Scientist: The target is a KH domain-containing protein from Pentapetalae.

Target sequence: MPLSRLPPPSAVEMVIPGHAVGKVMGKGGSNIDNIRKISGAAVDIIDSKSSRGDQIAIISGTQEQKRAAENLIQAFIMAT

Starting antibody, heavy chain (HC) and light chain (LC) variable domains, each numbered sequentially: VH: QVQLQQSRAELARPGASVKMSCKASGYNISSYAIQWVKQRPGQALEWIGYILIYFDIKKNNQKFKDKATLTADKSSSTAYMQLSSLTSDDSAVYYCARDPPPLAYWGQGTTLTVSS VL: DIVLTQSPAILSVTPGDSVSLSCRASQSVSSKLHWYQQRSHESPRLLITYASSLESGIPSRFSGNGSGTDFTLNINSVETEDFGMYFCQQTGSKSLTFGGGTKLEIK

The predicted pose of the binder on its target:
């Protein structure tokens, strides 16, 4: 049986409105890369297939890492 | 412990500018925005805007876009708000605050008095 | 901008009374409405988030309810320390707004 630890908390899903995707990602992914670095969270961006161009952020990590990433992404969204 | 330490009270003349500060400590400062709020005596609170200290990300309430300029100094973990072209309507207490939870942590306020 | 209208503007009560304070939004904010207390010469203090979630350290005599446009803050058996201003605030839009407040004062 492999050594196991308590599973990390569930991933948080967060919708990024299509009009905010560019701001959240930044030129060449610079903003999203900094969000990953600063929060410590794993952040995956997937296409929601919405006609508005919305995307979904899948945020994994500790509870504190997820909270930090979510707050950063929200601040970028609100700045649009 | 989360702390937001604001600069001391200001007295200014009409037409001048003032710059006040909010020094943040006790949390992961780079991950959370600093909000700015105005309260004139006996009146409701007004949201001015927010800034992320460590990113070039900020937003002003449209009402304050020509009045308030939000900046930050990453090395000192300090947010600044400059108020320009002061009038008596700018006399108020100005708070900085932090989410989450929504506006849970508040500075002590900086009182600005603009007198002719 | 979403306008938050609080009523009444002034509530005069005796300690021990139970009261309800109203906050009405000009358009739905879902449950993204928050309540603050501000005593004279103090910074605001967060009481309730998301309409009904009581913040840590806040006495259980405070409660909140509502969704959409109509919200209520309840104070069961007002204590002398409860006098002051109460205001609501919404985060349902990109432009945060506050209600005009209700002053809770001693009769």
């Amino acid at each position: 049986m492999p050594l196991s630890r308590l599973p990390p908390p569930s991933a948080v899903e967060m919708v990024i409105p299509g009009h905010a995707v560019g701001k959240v990602m930044g030129k060449g992914g610079s903003n999203i890369d900094n969000i990953r670095k600063i929060s410590g969270a794993a952040v995956d961006i997937i296409d929601s297939k919405s006609s508005r161009g919305d995307q979904i952020a899948i945020i994994s990590g500790t509870q504190e890492q997820k909270r930090a990433a979510e707050n950063l992404i929200q601040a970028f969204i609100m700045a649009t | 412990q989360v702390q937001l330490q604001q600069s001391r009270a200001e007295l200014a003349r009409p037409g001048a500018s003032v710059k006040m500060s909010c020094k943040a400590s006790g949390y992961n400062i780079s991950s959370y925005a600093i909000q700015w709020v105005k309260q004139r005596p006996g009146q409701a609170l007004e949201w001015i805007g927010y800034i992320l200290i460590y990113f070039d990300i900020k937003k002003n309430n449209q009402k304050f876009k020509d009045k308030a300029t939000l900046t930050a100094d990453k090395s000192s973990s300090t947010a600044y708000m400059q108020l320009s072209s002061l009038t008596s309507d700018d006399s108020a207490v100005y708070y900085c605050a932090r989410d989450p939870p929504p506006l849970a942590y508040w500075g002590q306020g900086t009182t600005l008095t603009v007198s002719s | 901008d979403i306008v938050l209208t609080q009523s009444p503007a002034i509530l005069s009560v005796t300690p021990g009374d139970s009261v309800s304070l109203s906050c009405r939004a000009s358009q739905s904010v879902s449950s993204k409405l928050h309540w603050y207390q501000q005593r004279s010469h103090e910074s605001p203090r967060l009481l309730i988030t998301y309409a009904s979630s009581l913040e840590s350290g806040i006495p259980s005599r405070f409660s909140g309810n509502g969704s959409g446009t109509d919200f209520t803050l309840n104070i069961n058996s007002v204590e002398t320390e409860d006098f002051g201003m109460y205001f609501c605030q919404q985060t349902g839009s990109k432009s945060l707004t506050f209600g005009g407040g209700t002053k809770l004062e001693i009769k």

The structures and binding effects discussed here are all computed predictions; none has been measured.

Scientist: The first step is a single mutation in CDR-H1, HC Y32A. How does it fare against the starting antibody?

Colleague: It is computed to be neutral, so the starting antibody remains the baseline. Y32 hydrogen-bonds to target E64 and packs against target N71. A32 keeps only a slight contact with N71, while HC Y27 moves into contact with E64. That new contact may offset part of the loss.

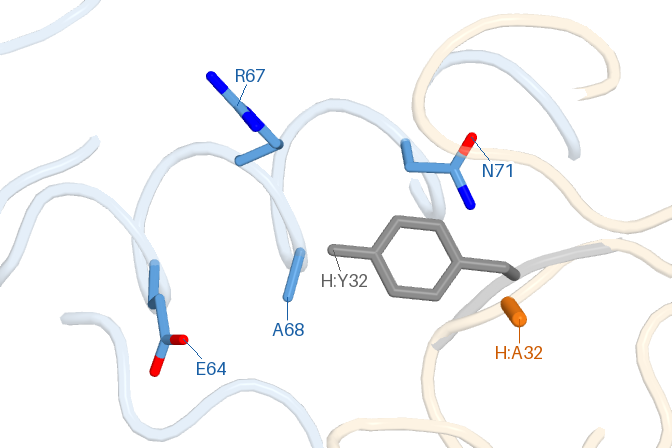
HC Y32A, with the old side chain in gray, the new one in orange and target residues E64, R67, A68 and N71 in blue. These views use one predicted model apiece and draw its polar contacts as dashes; the text follows the consensus of the predictions, so the two can differ.

Scientist: Next come three HC mutations together: S31K in CDR-H1, and P101R and L103F in CDR-H3. What happens?

Colleague: The combination is computed to be favorable, by a clear margin, and becomes the baseline. K31 still packs on target A68, as S31 does. R101 forms a salt bridge with target E70, where P101 has no steady contact. Position 103 touches nothing on the target before or after. Added positive charge facing an acidic residue is a plausible reason, but the three mutations are not separated, so none can take the credit.

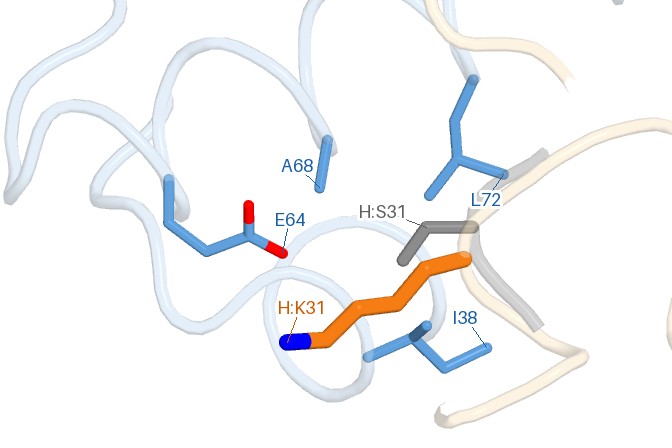
HC S31K, drawn with target residues I38, E64, A68 and L72.

Scientist: On that new baseline, HC L52E puts an acid in CDR-H2, where a leucine packs on target L72 and F76. Does that hurt or help?

Colleague: It is computed to be highly favorable, and E52 joins the baseline. E52 keeps the contact with L72, gives up F76 and touches target A75, which HC I57 now reaches too. These contacts don't explain so large a gain: E52 has no charged or hydrogen-bonding partner on the target in the model. The prediction is strong, but its cause stays open.

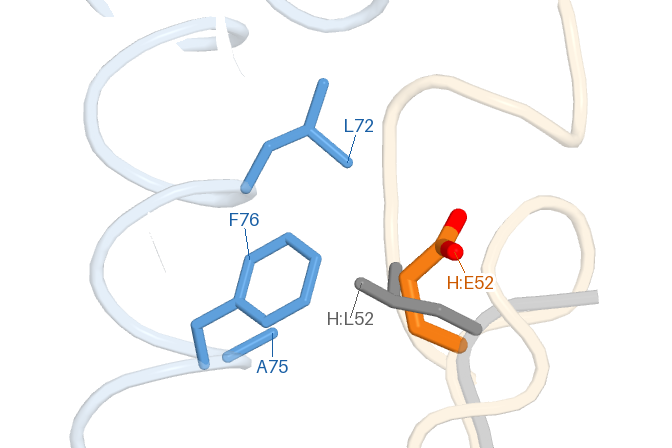
HC L52E, drawn with target residues L72, A75 and F76.

Scientist: Now Y32F, D99L and P100G, all in HC. The first is in CDR-H1 and the others are in CDR-H3. What is the verdict?

Colleague: No real change is computed, and the baseline stands. F32 loses the hydrogen bond to target E64 but still packs on target R67, A68 and N71. D99 gives up its packing on N71 and P100 its packing on R67, with no steady replacement from L99 or G100. These CDR-H3 contacts seem to contribute little, though opposing effects within the trio could be hidden.

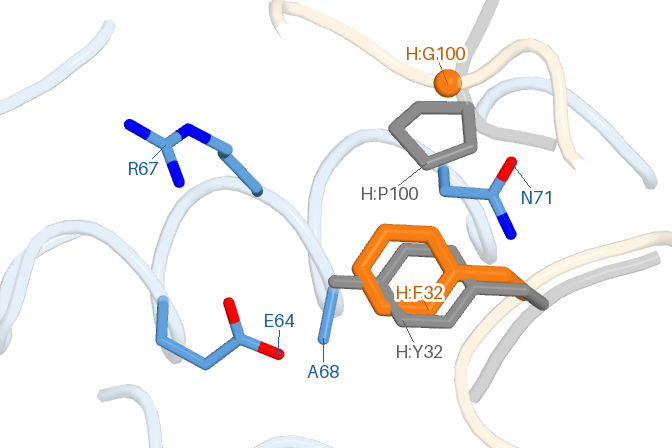
HC Y32F and P100G, drawn with target residues E64, R67, A68 and N71.

Scientist: P100G returns in the next step, this time with S30E in CDR-H1 and E52N in CDR-H2. All are in HC. Does this set do any better?

Colleague: No, it is computed to be strongly unfavorable and is dropped. E30 still packs on target I38, as S30 does, but N52 barely reaches L72 and no longer touches A75. Elsewhere, HC K31 loses a salt bridge with target E64, Y54 loses N34 and F55 loses N31. Because P100G also sits in the neutral trio before this, suspicion leans toward S30E or E52N, but nothing here separates them.

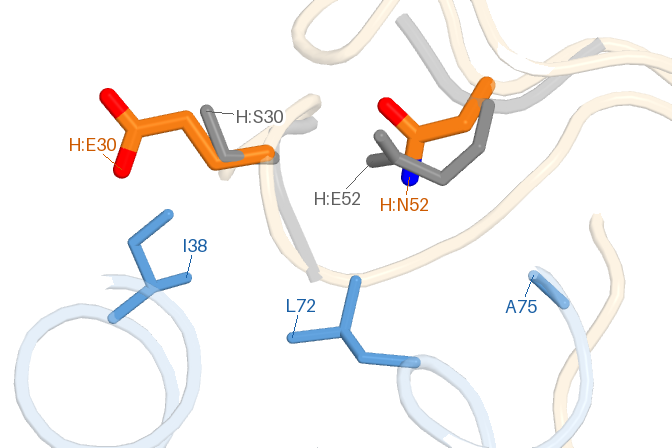
HC S30E and E52N, drawn with target residues I38, L72 and A75.

Scientist: HC Y32F then appears alone. Is the tyrosine's hydroxyl needed?

Colleague: Apparently not: the swap is computed to be neutral, and the baseline keeps Y32. The hydrogen bond to target E64 goes, while packing on R67, A68 and N71 remains. HC K59 also loses its packing on target A79. The likely reading is that the aromatic ring can sit here without its hydroxyl at little cost.

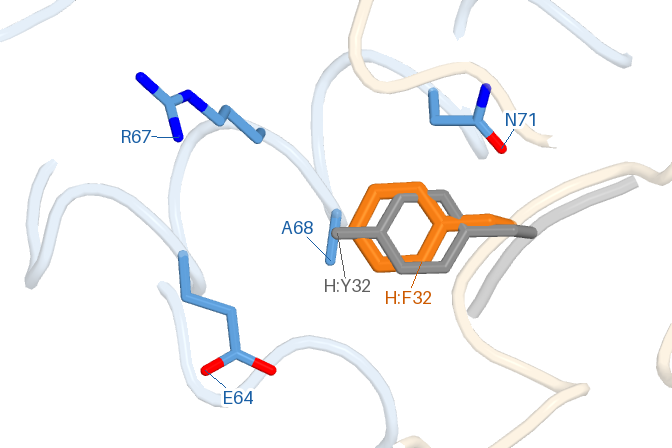
HC Y32F, drawn with target residues E64, R67, A68 and N71.

Scientist: What if Y32F is joined by HC Y54F in CDR-H2 and LC K94R in CDR-L3?

Colleague: The trio is computed to be neither favorable nor unfavorable, so the baseline holds. F54 loses a hydrogen bond to target N34 but still packs on N34 and I38. R94 keeps K94's hydrogen bond to the backbone of target T80 and adds one to the backbone of M78. As a set, trading two hydroxyls for one extra hydrogen bond makes no visible difference.

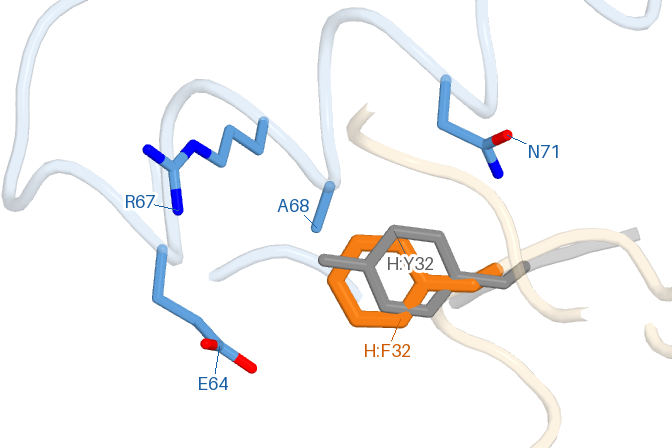
HC Y32F, drawn with target residues E64, R67, A68 and N71.

Scientist: HC A104E places an acid in CDR-H3, at a position with no steady target contact. Does it find a partner?

Colleague: It does, yet the mutation is computed to be neutral and isn't kept. E104 forms a salt bridge with target R67. The charges match, but pairing them may cost about as much as it returns, for instance in lost contact with water.

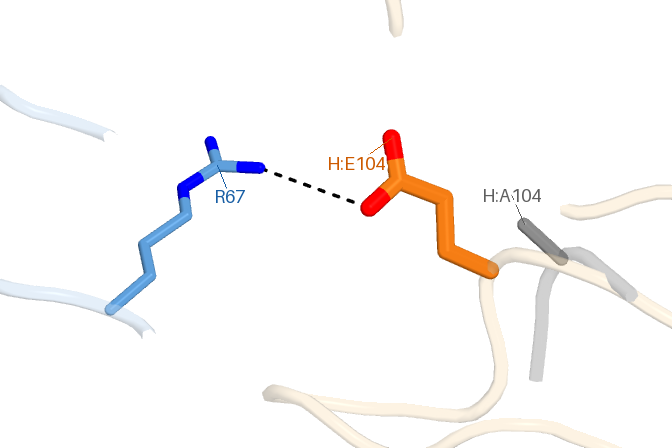
HC A104E, drawn with target residue R67.

Scientist: LC S31K adds a positive charge in CDR-L1. What does that do?

Colleague: It is computed to have essentially no effect, and the baseline is unchanged. Neither S31 nor K31 of LC has a steady contact with the target. A side chain that finds no partner has little means of helping directly.

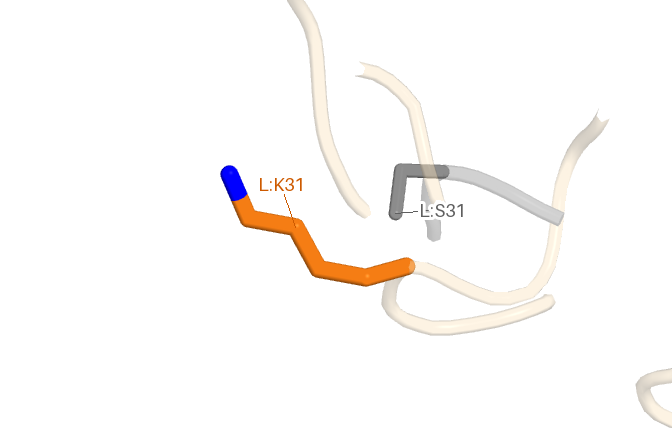
LC S31K, with no target residue close enough to be drawn.

Scientist: The next step combines HC A33S in CDR-H1, HC I57L in CDR-H2 and LC K94R in CDR-L3. Do they add up to anything?

Colleague: Not by the prediction, which is neutral; the baseline stays. S33 makes a hydrogen bond to target N71 through its own backbone, L57 extends the packing on A75 and F76 to A79, and R94 adds packing on M78 and T80. Against that, HC K59 loses its hydrogen bond to the M78 backbone and its packing on A79. Gains and losses may cancel, but the set can't show which matter.

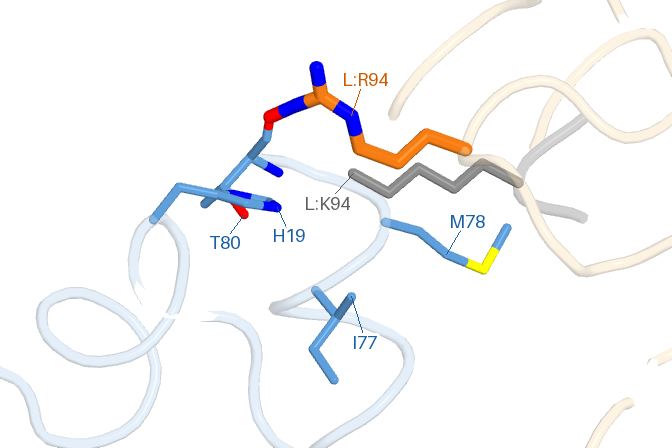
LC K94R, drawn with target residues H19, I77, M78 and T80.

Scientist: Then three HC mutations: N28V in CDR-H1, with K58M and K59Y in CDR-H2. How do they rank?

Colleague: They are computed to be strongly unfavorable together, and the baseline stands. N28 and K58 have only faint target contacts to begin with. K59 has more to lose: Y59 packs on target M78 but gives up the hydrogen bond to its backbone and the packing on A79. HC D99 gains a hydrogen bond to N71, evidently not enough to compensate. Losing the lysine is a reasonable suspect, though not an isolated one.

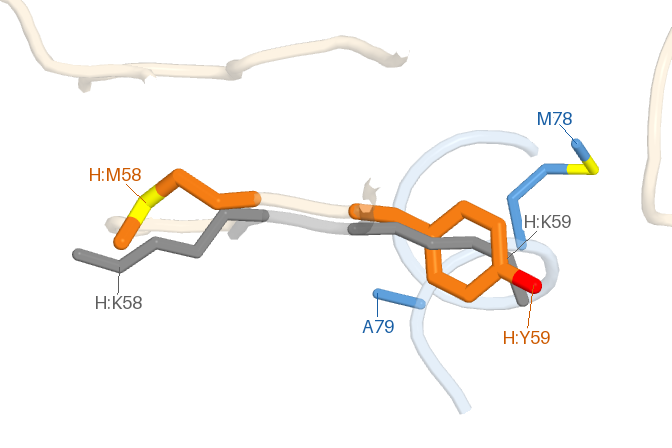
HC K59Y and K58M, drawn with target residues M78 and A79.

Scientist: LC K94R now comes by itself. Does arginine improve on lysine?

Colleague: It is computed to be neutral, so K94 stays. Both side chains hydrogen-bond to the backbone of target T80. With charge and contact both preserved, a similar result is unsurprising.

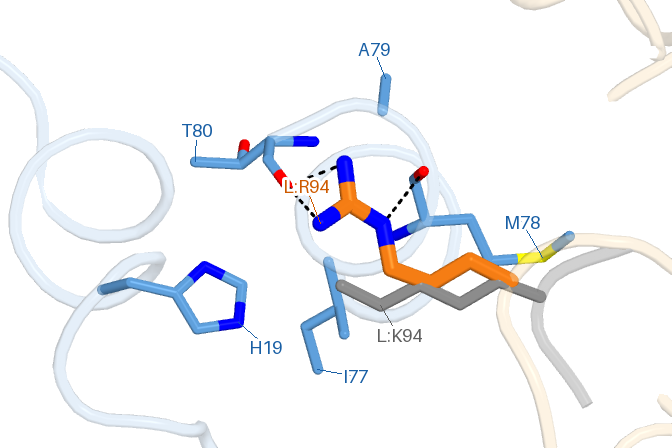
LC K94R, drawn with target residues H19, I77, M78, A79 and T80.

Scientist: Back to CDR-H1. HC Y32 tolerates A and F; what about Y32R?

Colleague: This one is computed to be strongly unfavorable, and the baseline keeps Y32. The model can't place R32 reliably, so no new contacts can be read from it. Y32 packs on target R67, and a second positive charge beside that arginine may be poorly tolerated, even with E64 nearby.

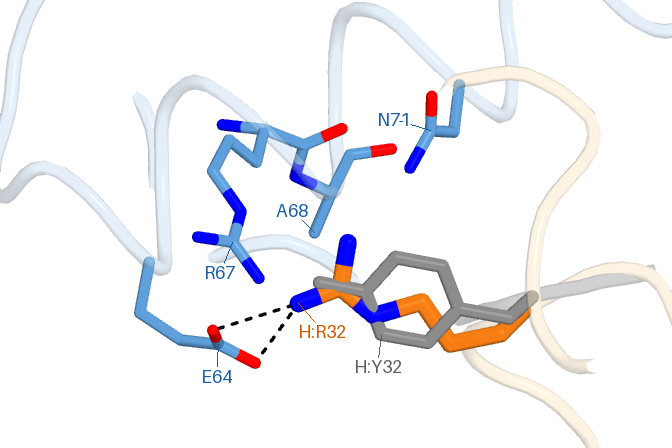
HC Y32R, drawn with target residues E64, R67, A68 and N71.

Scientist: HC K31F isolates the neighboring position. Can an aromatic ring stand in for the lysine?

Colleague: It can't, according to the prediction, which is strongly unfavorable; K31 remains. F31 still packs on target I38 and A68. What disappears is the salt bridge with E64 and a hydrogen bond from the residue's backbone to N71. Packing alone seems unable to replace the charge here.

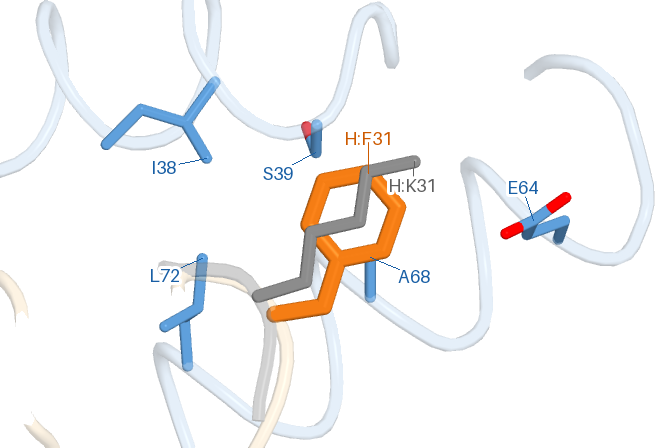
HC K31F, drawn with target residues I38, S39, E64, A68 and L72.

Scientist: HC K59D does the same for the end of CDR-H2, reversing the charge. What follows?

Colleague: A large loss is predicted: K59D is computed to be strongly unfavorable, and the baseline holds. D59 barely touches target M78 and A79, and the hydrogen bond to the M78 backbone is gone. The whole pose shifts, and HC K31 loses its salt bridge with E64. The shorter, negative side chain probably can't do the lysine's job.

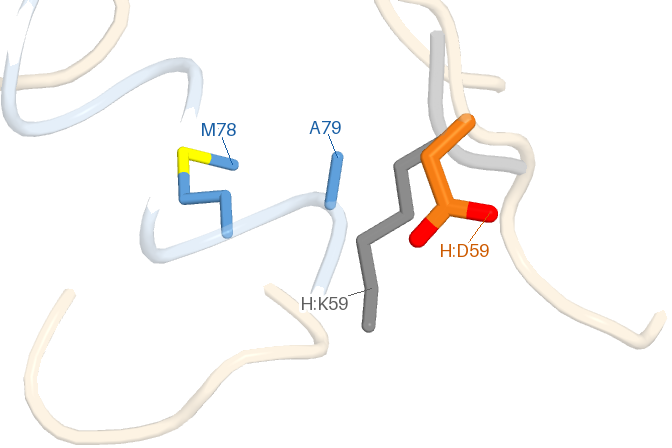
HC K59D, drawn with target residues M78 and A79.

Scientist: And if K31Q, Y32L and K59T are all made in HC at once?

Colleague: That set is computed to be strongly unfavorable as well, and is set aside. Q31 and L32 have no steady contact with the target, T59 only grazes M78 and A79, and HC Y50 loses its hydrogen bond to the A79 backbone. LC K94 gains one to the M78 backbone. Losing both lysines' charges is a likely contributor, but the share of each mutation is unknown.

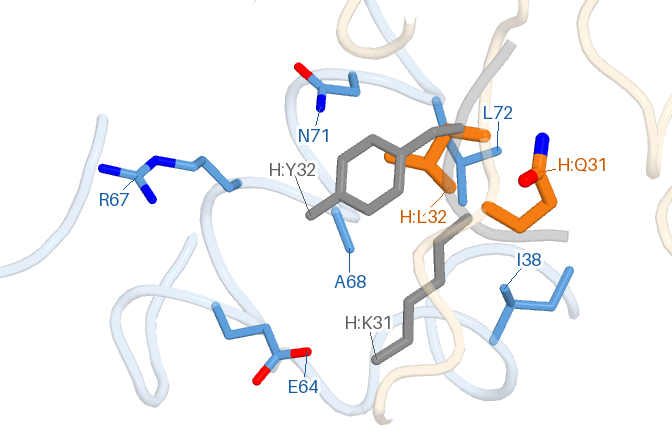
HC K31Q and Y32L, drawn with target residues I38, E64, R67, A68, N71 and L72.

Scientist: LC Y50F removes a hydroxyl in CDR-L2. Does it register?

Colleague: It is computed to be neutral, and the baseline is kept. Position 50 of LC has no steady target contact with either residue. HC K59 loses its packing on target A79, without a visible penalty.

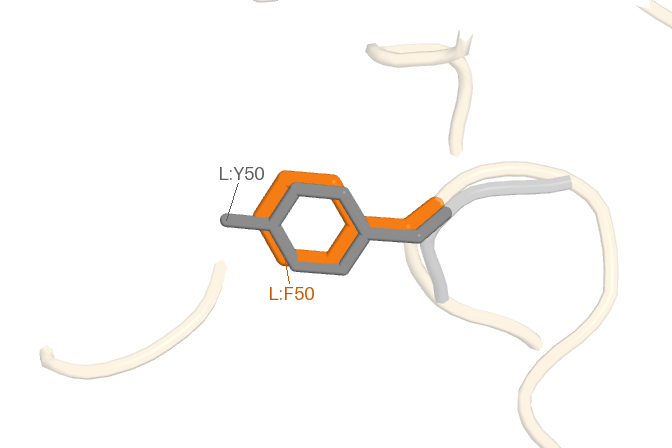
LC Y50F, with the old binder laid onto the new pose and no target residue close enough to be drawn.

Scientist: So which design stands at the end?

Colleague: The starting antibody with HC S31K/P101R/L103F and then L52E. It is predicted to be far better than the start.

Final design, heavy and light chains: VH: QVQLQQSRAELARPGASVKMSCKASGYNISKYAIQWVKQRPGQALEWIGYIEIYFDIKKNNQKFKDKATLTADKSSSTAYMQLSSLTSDDSAVYYCARDPRPFAYWGQGTTLTVSS VL: DIVLTQSPAILSVTPGDSVSLSCRASQSVSSKLHWYQQRSHESPRLLITYASSLESGIPSRFSGNGSGTDFTLNINSVETEDFGMYFCQQTGSKSLTFGGGTKLEIK

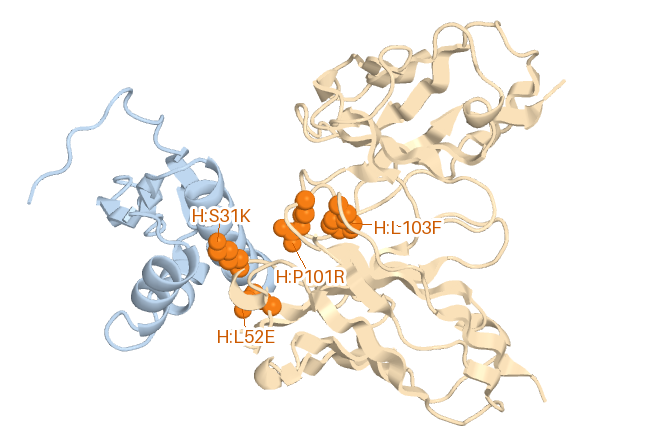
The whole final complex, with the target in pale blue, the binder in pale orange and the side chains that differ from the start as orange spheres.

Scientist: What does this target want from a binder?

Colleague: The predictions favor a lysine at HC 31, where it can pair with target E64 while packing on I38 and A68; phenylalanine keeps the packing and still fails. They also favor a lysine at HC 59, reaching the M78 backbone. Aspartate there is predicted to be harmful, and the sets containing tyrosine or threonine fare badly too. Still, some neutral variants lose K59's modelled contacts, so those contacts aren't the full story.

Scientist: And the other positions?

Colleague: At HC 52, glutamate is strongly favored over leucine, for reasons the contacts don't reveal; asparagine appears only in a failing set. HC 32 accepts phenylalanine, and alanine in the starting antibody, but arginine is one to avoid. HC F55 packs on target N31, N34, I35, I38, L72 and F76, and HC Y50 hydrogen-bonds to the backbone of A75 and A79. Neither is ever mutated, so keeping them is the cautious choice, not a tested one. LC 94 works equally well with lysine or arginine. New charges elsewhere, as at HC 104 or LC 31, are predicted to bring nothing, even when one finds a partner.